Client: The target is a bacterial hydrogenase maturation protease. The site is a largely hydrophobic patch, formed by helices and loops and edged with acidic residues.

The target sequence is MAHILILSIGNLLRRDDGVGPAALKLLSEYPKPNVDYVNGGTDGLALIDLISQYKKVTIIDAVNMQMPPGTIKRFKPEEAKIYVKSDSLSTHGFGLAEVLELLMQLGGETEIDIIGIQPKDISLGEGLSDCVRDCLNDIITLIAAQS

The starting minibinder, 94 residues long, is MEEFLKKIEKEKDNFKIVKLLLKFFDENYKYAKKNLKGIEDFEKAYKYVKRLVKKLKKKLKRDSSPETHRKIRKLLIGLLKYFIGKLEEVLENN

The two are predicted to dock like this:
């Protein structure tokens, strides 16, 4: 089993909510050894066991941080209450902040980083807004630097 | 199910919430298994939320801080909403 997980969250059919999956696709074209690349979808509770299987997890998600569209923030789970106002995991009221809080309360050893991208447009439709699309290279660079 | 959620949202005692949730999960699972079809996703959700509630109960016993108990209360309510959502999905398909 790989040591590191790159986990995308979001829905490609809702414009910028697809930024995580879009970034993951680019990263997986040049995969690193000991790294798994998983599209996690939008059901946050289903991800708890997956995340717990790894030593390190980087989560890529469109996150409403009440910042200018295209803003990228890298943060730890304990910082989620500062940054996360809403996100793509809100299936049945259990979103990213709740997933991160649950993981912290359960006391696992997994080191988690979140790369949150402020979306501009999450309406139904394919394709990223220009400002969010322009973030893709920055997201890839951030993930490459952590290795 | 709205009535039960409102009951849980008014309850302040986390151990009582845990007890009520586990009973509610078990009763609705028994109903679904006996009466509904295509419940595989719901069965997975039931087993999963039940396990998570039990783990959170252990955390409540180990950590008496008001902040931890407040955070866990919010998580318990979130797990209930998740369970209700999964149950509603299977009901709509039957």
């Amino acid at each position: 089993m790989a040591h590191i997980l790159i986990l995308s969250i979001g829905n490609l059919l809702r414009r910028d909510d697809g930024v995580g999956p879009a970034a993951l696709k680019l990263l997986s074209e040049y995969p690193k050894p000991n790294v798994d690349y998983v599209n996690g979808g939008t059901d946050g509770l289903a991800l708890i066991d997956l995340i717990s299987q790894y030593k390190k997890v980087t989560i890529i998600d469109a996150v409403n941080m009440q910042m200018p569209p295209g803003t990228i923030k890298r943060f730890k789970p304990e910082e989620a209450k500062i940054y996360v106002k809403s996100d793509s995991l809100s299936t049945h009221g259990f979103g990213l902040a709740e997933v991160l809080e649950l993981l912290m309360q359960l006391g696992g050893e997994t080191e988690i980083d979140i790369i949150g991208i402020q979306p501009k447009d999450i309406s139904l439709g394919e394709g990223l807004s220009d400002c969010v699309r322009d973030c893709l290279n920055d997201i890839i660079t951030l993930i490459a630097a952590q290795s | 199910m709205e009535e039960f959620l409102k009951k849980i949202e008014k309850e302040k005692d986390n151990f009582k919430i845990v007890k009520l949730l586990l009973k509610f999960f078990d009763e609705n699972y028994k109903y679904a298994k006996k009466n509904l079809k295509g419940i595989e996703d719901f069965e997975k959700a039931y087993k999963y939320v039940k396990r998570l509630v039990k783990k959170l109960k252990k955390k409540l016993k180990r950590d008496s801080s008001p902040e931890t108990h407040r955070k866990i209360r919010k998580l318990l309510i979130g797990l209930l909403k998740y369970f209700i959502g999964k149950l509603e999905e299977v009901l709509e398909n039957n």

How do they meet?

Consultant: Binder helices 3 and 4 cover target L45, F94 and L102, with polar contacts to target D43, D49 and H92. All structures and binding effects here are computed, not measured. Each mutant is compared with the parent, the best design so far, and only an improvement replaces it.

Client: Is the K71→L mutant worse at binding than the starting design?

Consultant: Yes, it is predicted to be far worse. Binder K71, in helix 4, lies against target E101, near the like charge of target K81. Leucine leaves no reliable pose, so a positive charge beside E101 may matter more than that repulsion.

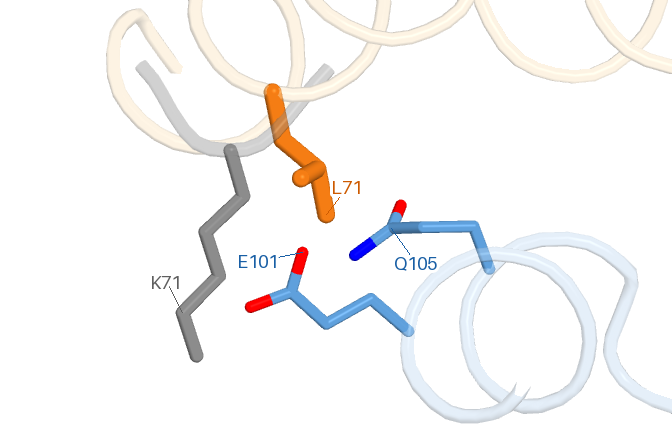
K71→L beside target E101 and Q105, with the old side chain gray, the new orange and target residues blue. Dashes in these pictures mark polar contacts in a single prediction; a bond that most other predictions lack is treated as absent in the text.

Client: Do L56→F, K59→L and K81→H together favour or disfavour binding?

Consultant: They strongly disfavour predicted binding. In helix 3, binder L56 rests on target L102 and K59 grazes target Q105; in helix 4, binder K81 grazes target H92. The mutant cannot be placed confidently, and no single substitution can be blamed.

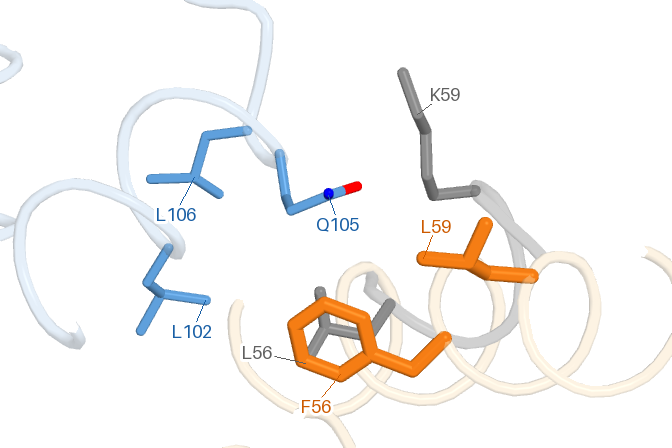
L56→F and K59→L near target L102, Q105 and L106.

Client: Could L75→N give the binder a tighter hold?

Consultant: No, a much looser hold is expected. Binder L75, in helix 4, nestles among target F94, E98, E101, L102 and Q105. With asparagine the pose becomes uncertain, perhaps because a polar amide is costly to bury there.

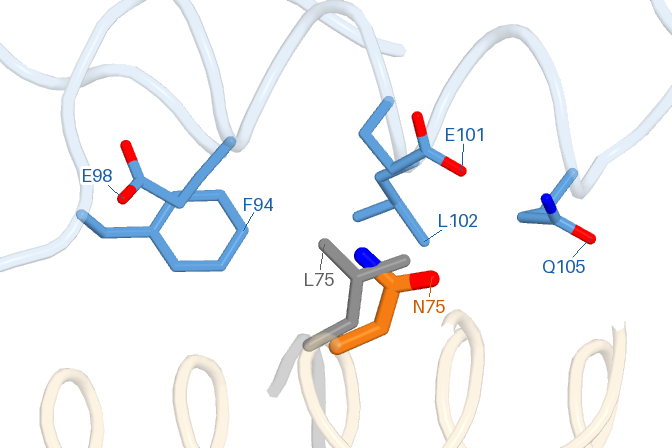
L75→N among target F94, E98, E101, L102 and Q105.

Client: Does K86→Y make this a better binder?

Consultant: Yes, the prediction is better, and Y86 is carried forward. This helix 4 position trades a salt bridge with target D43 for a hydrogen bond to it, and gains packing against target H92. Tyrosine plausibly serves both loops, one with its hydroxyl and one with its ring.

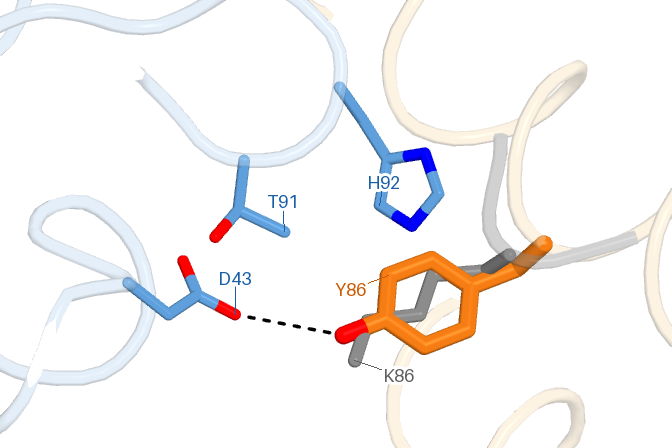
K86→Y with target D43, T91 and H92.

Client: With G78→S, would the binder hold on more firmly?

Consultant: Yes, more firmly in the prediction, so S78 joins the parent. Glycine in helix 4 hardly reaches target F94, whereas serine sits against it. The small side chain may fill a gap, and may also steady the helix.

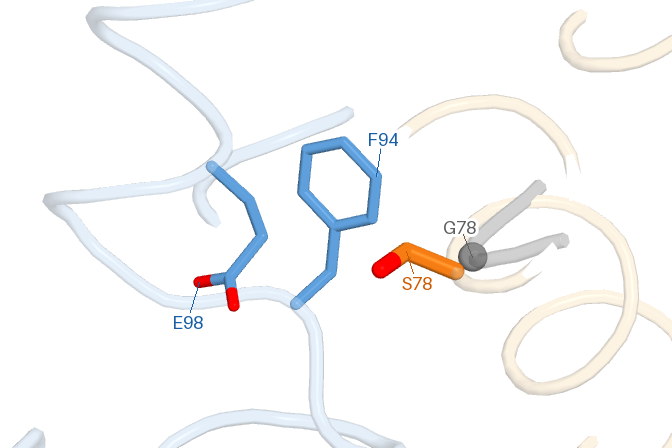
G78→S near target F94 and E98.

Client: Is the mutant with Y48→R, V49→Y and K59→L worse than the parent?

Consultant: Yes, far worse as modelled. Binder Y48, in helix 3, packs against target L45, A46 and D49 and hydrogen-bonds to the target backbone. Binder V49 and K59 only brush target L45 and Q105, respectively. No dependable pose emerges. Losing the Y48 ring or crowding its neighbourhood could be responsible, but the effects are not separated.

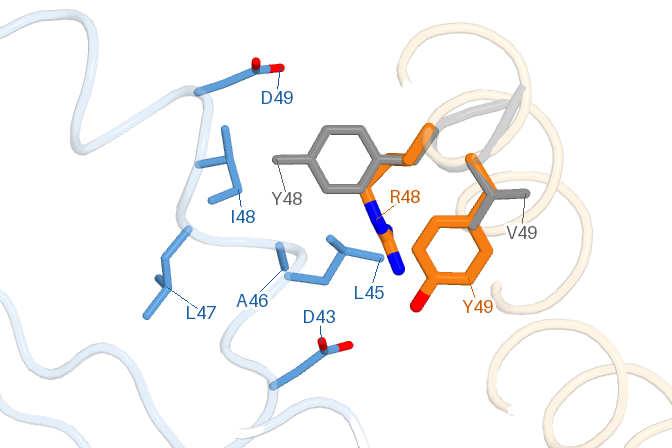
Y48→R and V49→Y, laid onto the parent's pose, near target L45, A46, I48 and D49.

Client: Comment on whether L52→F favours or disfavours binding.

Consultant: It favours predicted binding and is kept. Binder L52, in helix 3, touches target L45 and L102; phenylalanine also reaches target I48 and L106. Broader hydrophobic coverage seems to outweigh the loss of binder Y48's hydrogen bonds to the backbone of target L45 and I48.

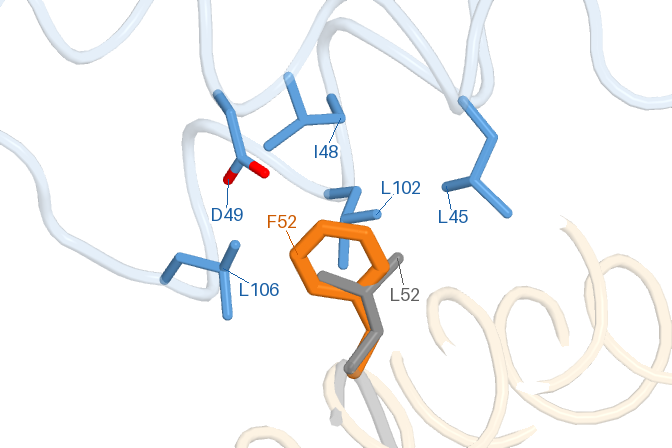
L52→F among target L45, I48, L102 and L106.

Client: Could L75→P tighten the hold?

Consultant: No, the computed hold stays similar, and leucine remains. Proline keeps contact with target E101 but gives up L102 and Q105, while binder K59 and K71 pick up target Q105. Being nonpolar may help it where asparagine fails, though the contacts do not explain why a helix-breaking residue is tolerated.

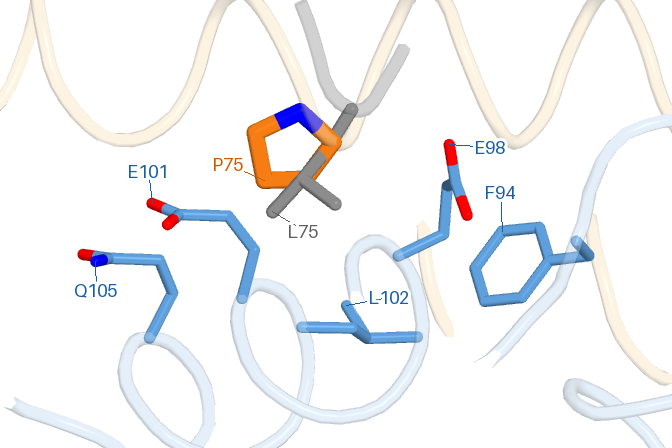
L75→P facing target E101, L102 and Q105.

Client: Does the reversion Y86→K improve the binder?

Consultant: No, it is predicted to be about the same, so tyrosine stays. Y86 hydrogen-bonds to target D43 and lies against target T91 and H92. Lysine forms a salt bridge with D43 and still touches H92, while binder Y82 takes over T91, which may compensate.

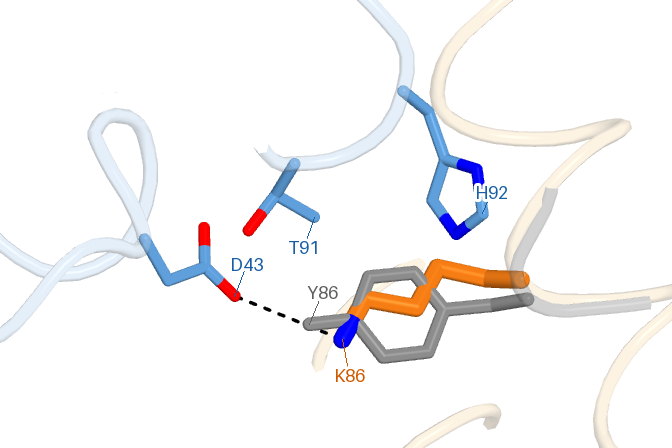
Y86→K with target D43, T91 and H92.

Client: Would the binder grip more firmly with E89→P?

Consultant: No, the expected grip is about as firm as before, and the parent stands. Binder E89, late in helix 4, hydrogen-bonds to and rests against target H92. Proline makes no lasting contact, although binder L75 regains target F94. That hydrogen bond appears dispensable.

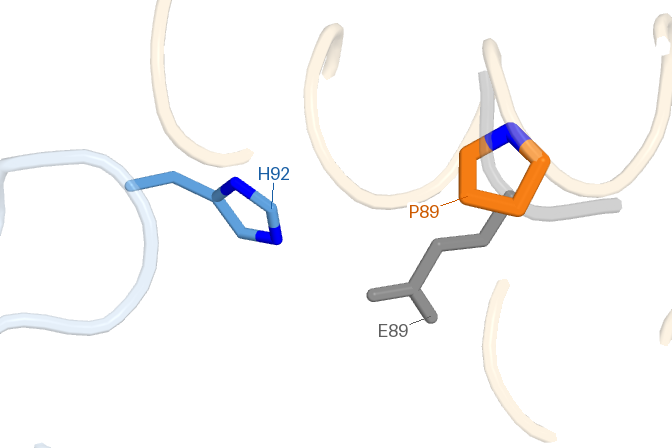
E89→P near target H92.

Client: Is the S78→W mutant worse at binding than the parent?

Consultant: Yes, it is computed to be far worse. Tryptophan retains serine's contact with target F94 and adds target E98, so lost contacts are not the explanation. Its bulky ring may fit poorly where helix 4 approaches the target closely.

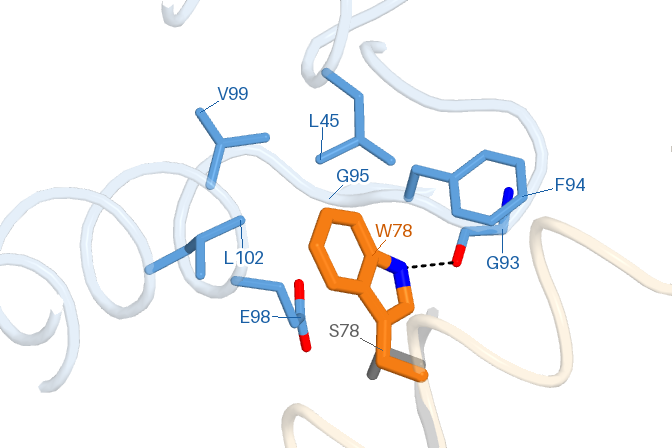
S78→W amid target L45, F94, E98 and L102.

Client: Do K23→D, V49→T and I72→N favour or disfavour binding?

Consultant: Together they favour predicted binding, and all three enter the parent. In helix 4, I72's packing against target Q105 becomes a hydrogen bond from N72, a natural pairing of amides. Binder position 49 still only skims target L45, and position 23, in helix 2, has no stable target contact either way. The new bond is a plausible cause, but no mutant isolates it.

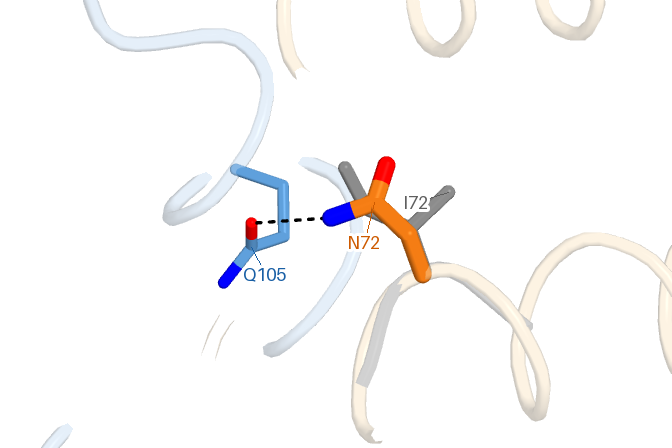
I72→N beside target Q105.

Client: Could K71→M, N72→D and L79→V give a tighter hold?

Consultant: No, the modelled hold is far looser. In the parent's helix 4, K71 meets target E101, N72 bonds to target Q105, and L79 covers target L45 and F94. The mutant has no trustworthy pose. It becomes more negative near an acidic residue and shortens a central hydrophobic side chain; either could hurt.

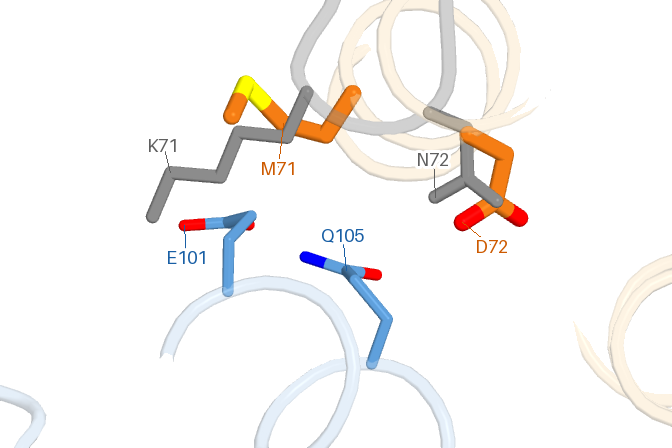
K71→M and N72→D near target E101 and Q105.

Client: Does Y82→D make a better binder?

Consultant: No, a far worse one by prediction. Binder Y82, in helix 4, hydrogen-bonds to target D43 and packs against D43, L45 and F94. Aspartate touches target H92 and F94, with a backbone-to-backbone hydrogen bond to H92, while binder Y86 loses its D43 bond and T91 contact. The missing ring and repulsion from D43 probably both count.

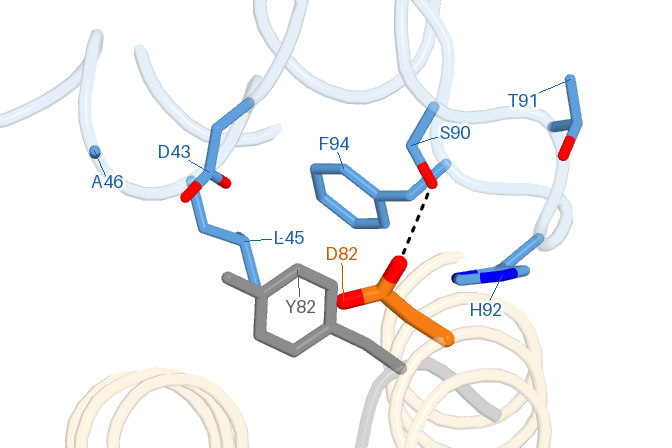
Y82→D among target D43, L45, H92 and F94.

Client: With K71→R, would the binder hold on more firmly?

Consultant: No, about as firmly in the model, so lysine stays. Arginine preserves the packing against target E101 and adds a salt bridge to it, and binder N72 gains packing on target Q105. Either positive side chain seems adequate.

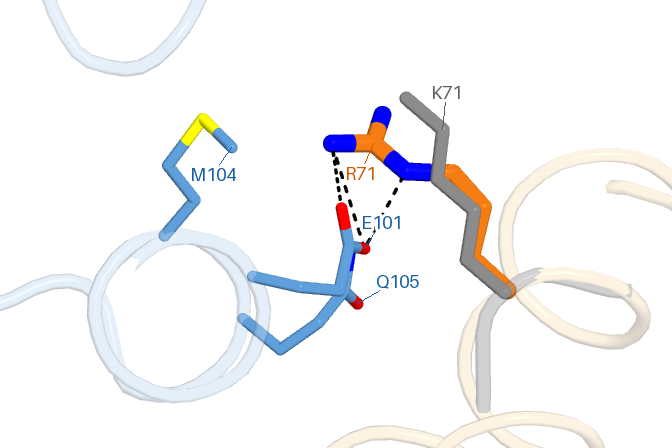
K71→R beside target E101, M104 and Q105.

Client: On the current parent, is Y86→K worse at binding?

Consultant: Yes, here it is predicted to be worse, and tyrosine is retained. Lysine again swaps the hydrogen bond to target D43 for a salt bridge, keeps H92 and loses T91. This time binder Y82 does not pick up T91, which may explain the difference.

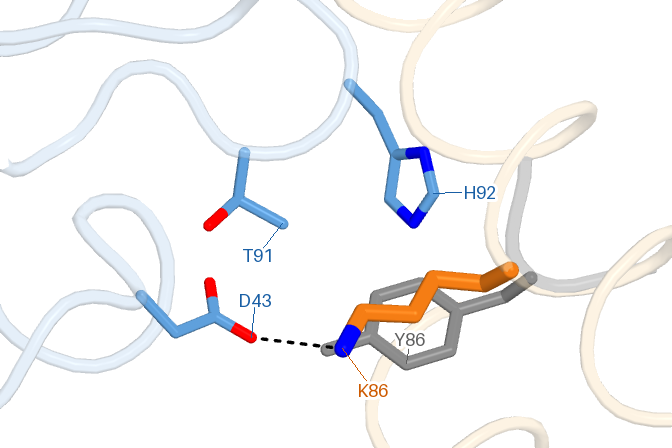
Y86→K beside target D43, T91 and H92.

Client: Comment on whether Y82→V favours or disfavours binding.

Consultant: It strongly disfavours computed binding. Valine touches target L45, H92 and F94 but lacks tyrosine's bond to target D43, and binder L79 slips off L45. Since valine is uncharged, repulsion alone cannot explain this position's sensitivity; tyrosine's reach and hydroxyl likely matter.

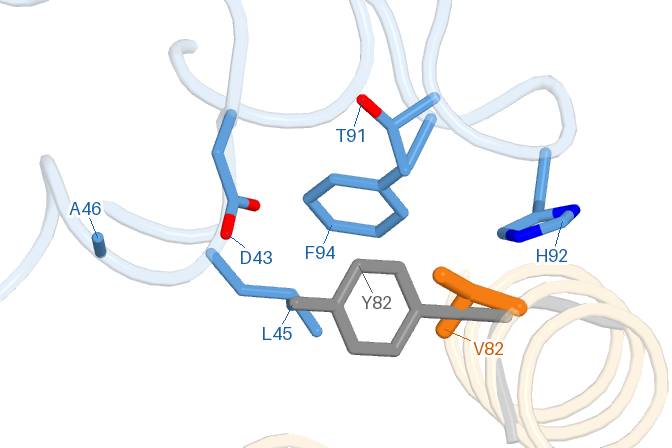
Y82→V among target D43, L45, H92 and F94.

Client: Could L56→V, K59→M and Y82→Q tighten the hold?

Consultant: No, a far looser hold is predicted. In the parent, L56 contacts target L102, K59 scarcely meets target Q105, and Y82 spans target D43, L45 and F94. The mutant's placement is uncertain. This fits the other Y82 replacements, although the helix 3 substitutions may contribute.

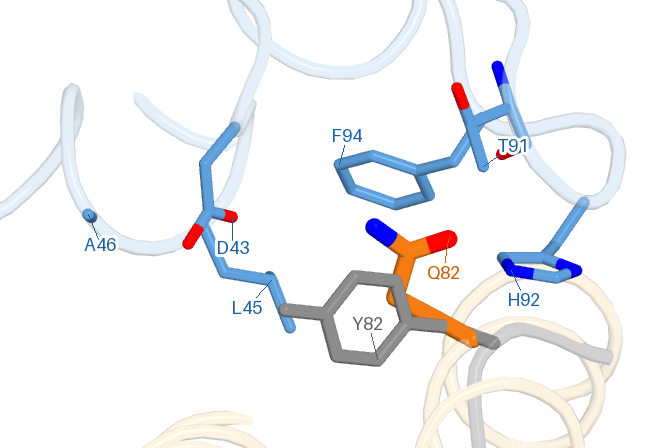
Y82→Q near target D43, L45, H92 and F94.

Client: Which design comes out best overall?

Consultant: The one carrying K23→D, V49→T, L52→F, I72→N, G78→S and K86→Y. It is predicted to bind far better than the start, with a confidently modelled interface.

Its sequence is MEEFLKKIEKEKDNFKIVKLLLDFFDENYKYAKKNLKGIEDFEKAYKYTKRFVKKLKKKLKRDSSPETHRKNRKLLISLLKYFIGYLEEVLENN

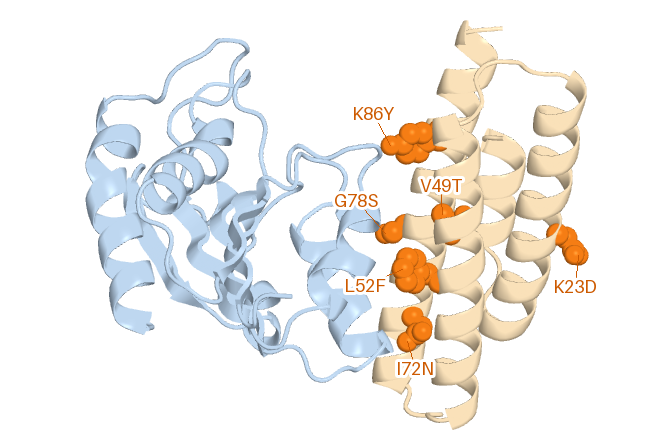
The final complex, target pale blue and binder pale orange, with side chains that differ from the start as orange spheres.

Client: What does this target want from a binder?

Consultant: The predictions favour a hydrophobic centre with matched polar edges. Binder F52 spans target L45, I48, L102 and L106, supported by binder Y48, K55, L56, L75 and L79. A small serine at binder position 78 suits target F94. Tyrosines at 82 and 86 combine ring packing with hydrogen bonds to target D43; Y82 looks much the more important, while Y86's advantage depends on the parent. At the edges, the favoured design pairs binder R51 with target D49, a positive residue at 71 with target E101, and N72 with target Q105, though R51 and N72 are never varied alone.

The predictions argue against leucine at binder position 71, asparagine at 75, great bulk at 78 and replacing tyrosine at 82. Extra contacts alone promise little: the larger ring helps predicted binding at 52 and harms it at 78, so size apparently has to match the space available.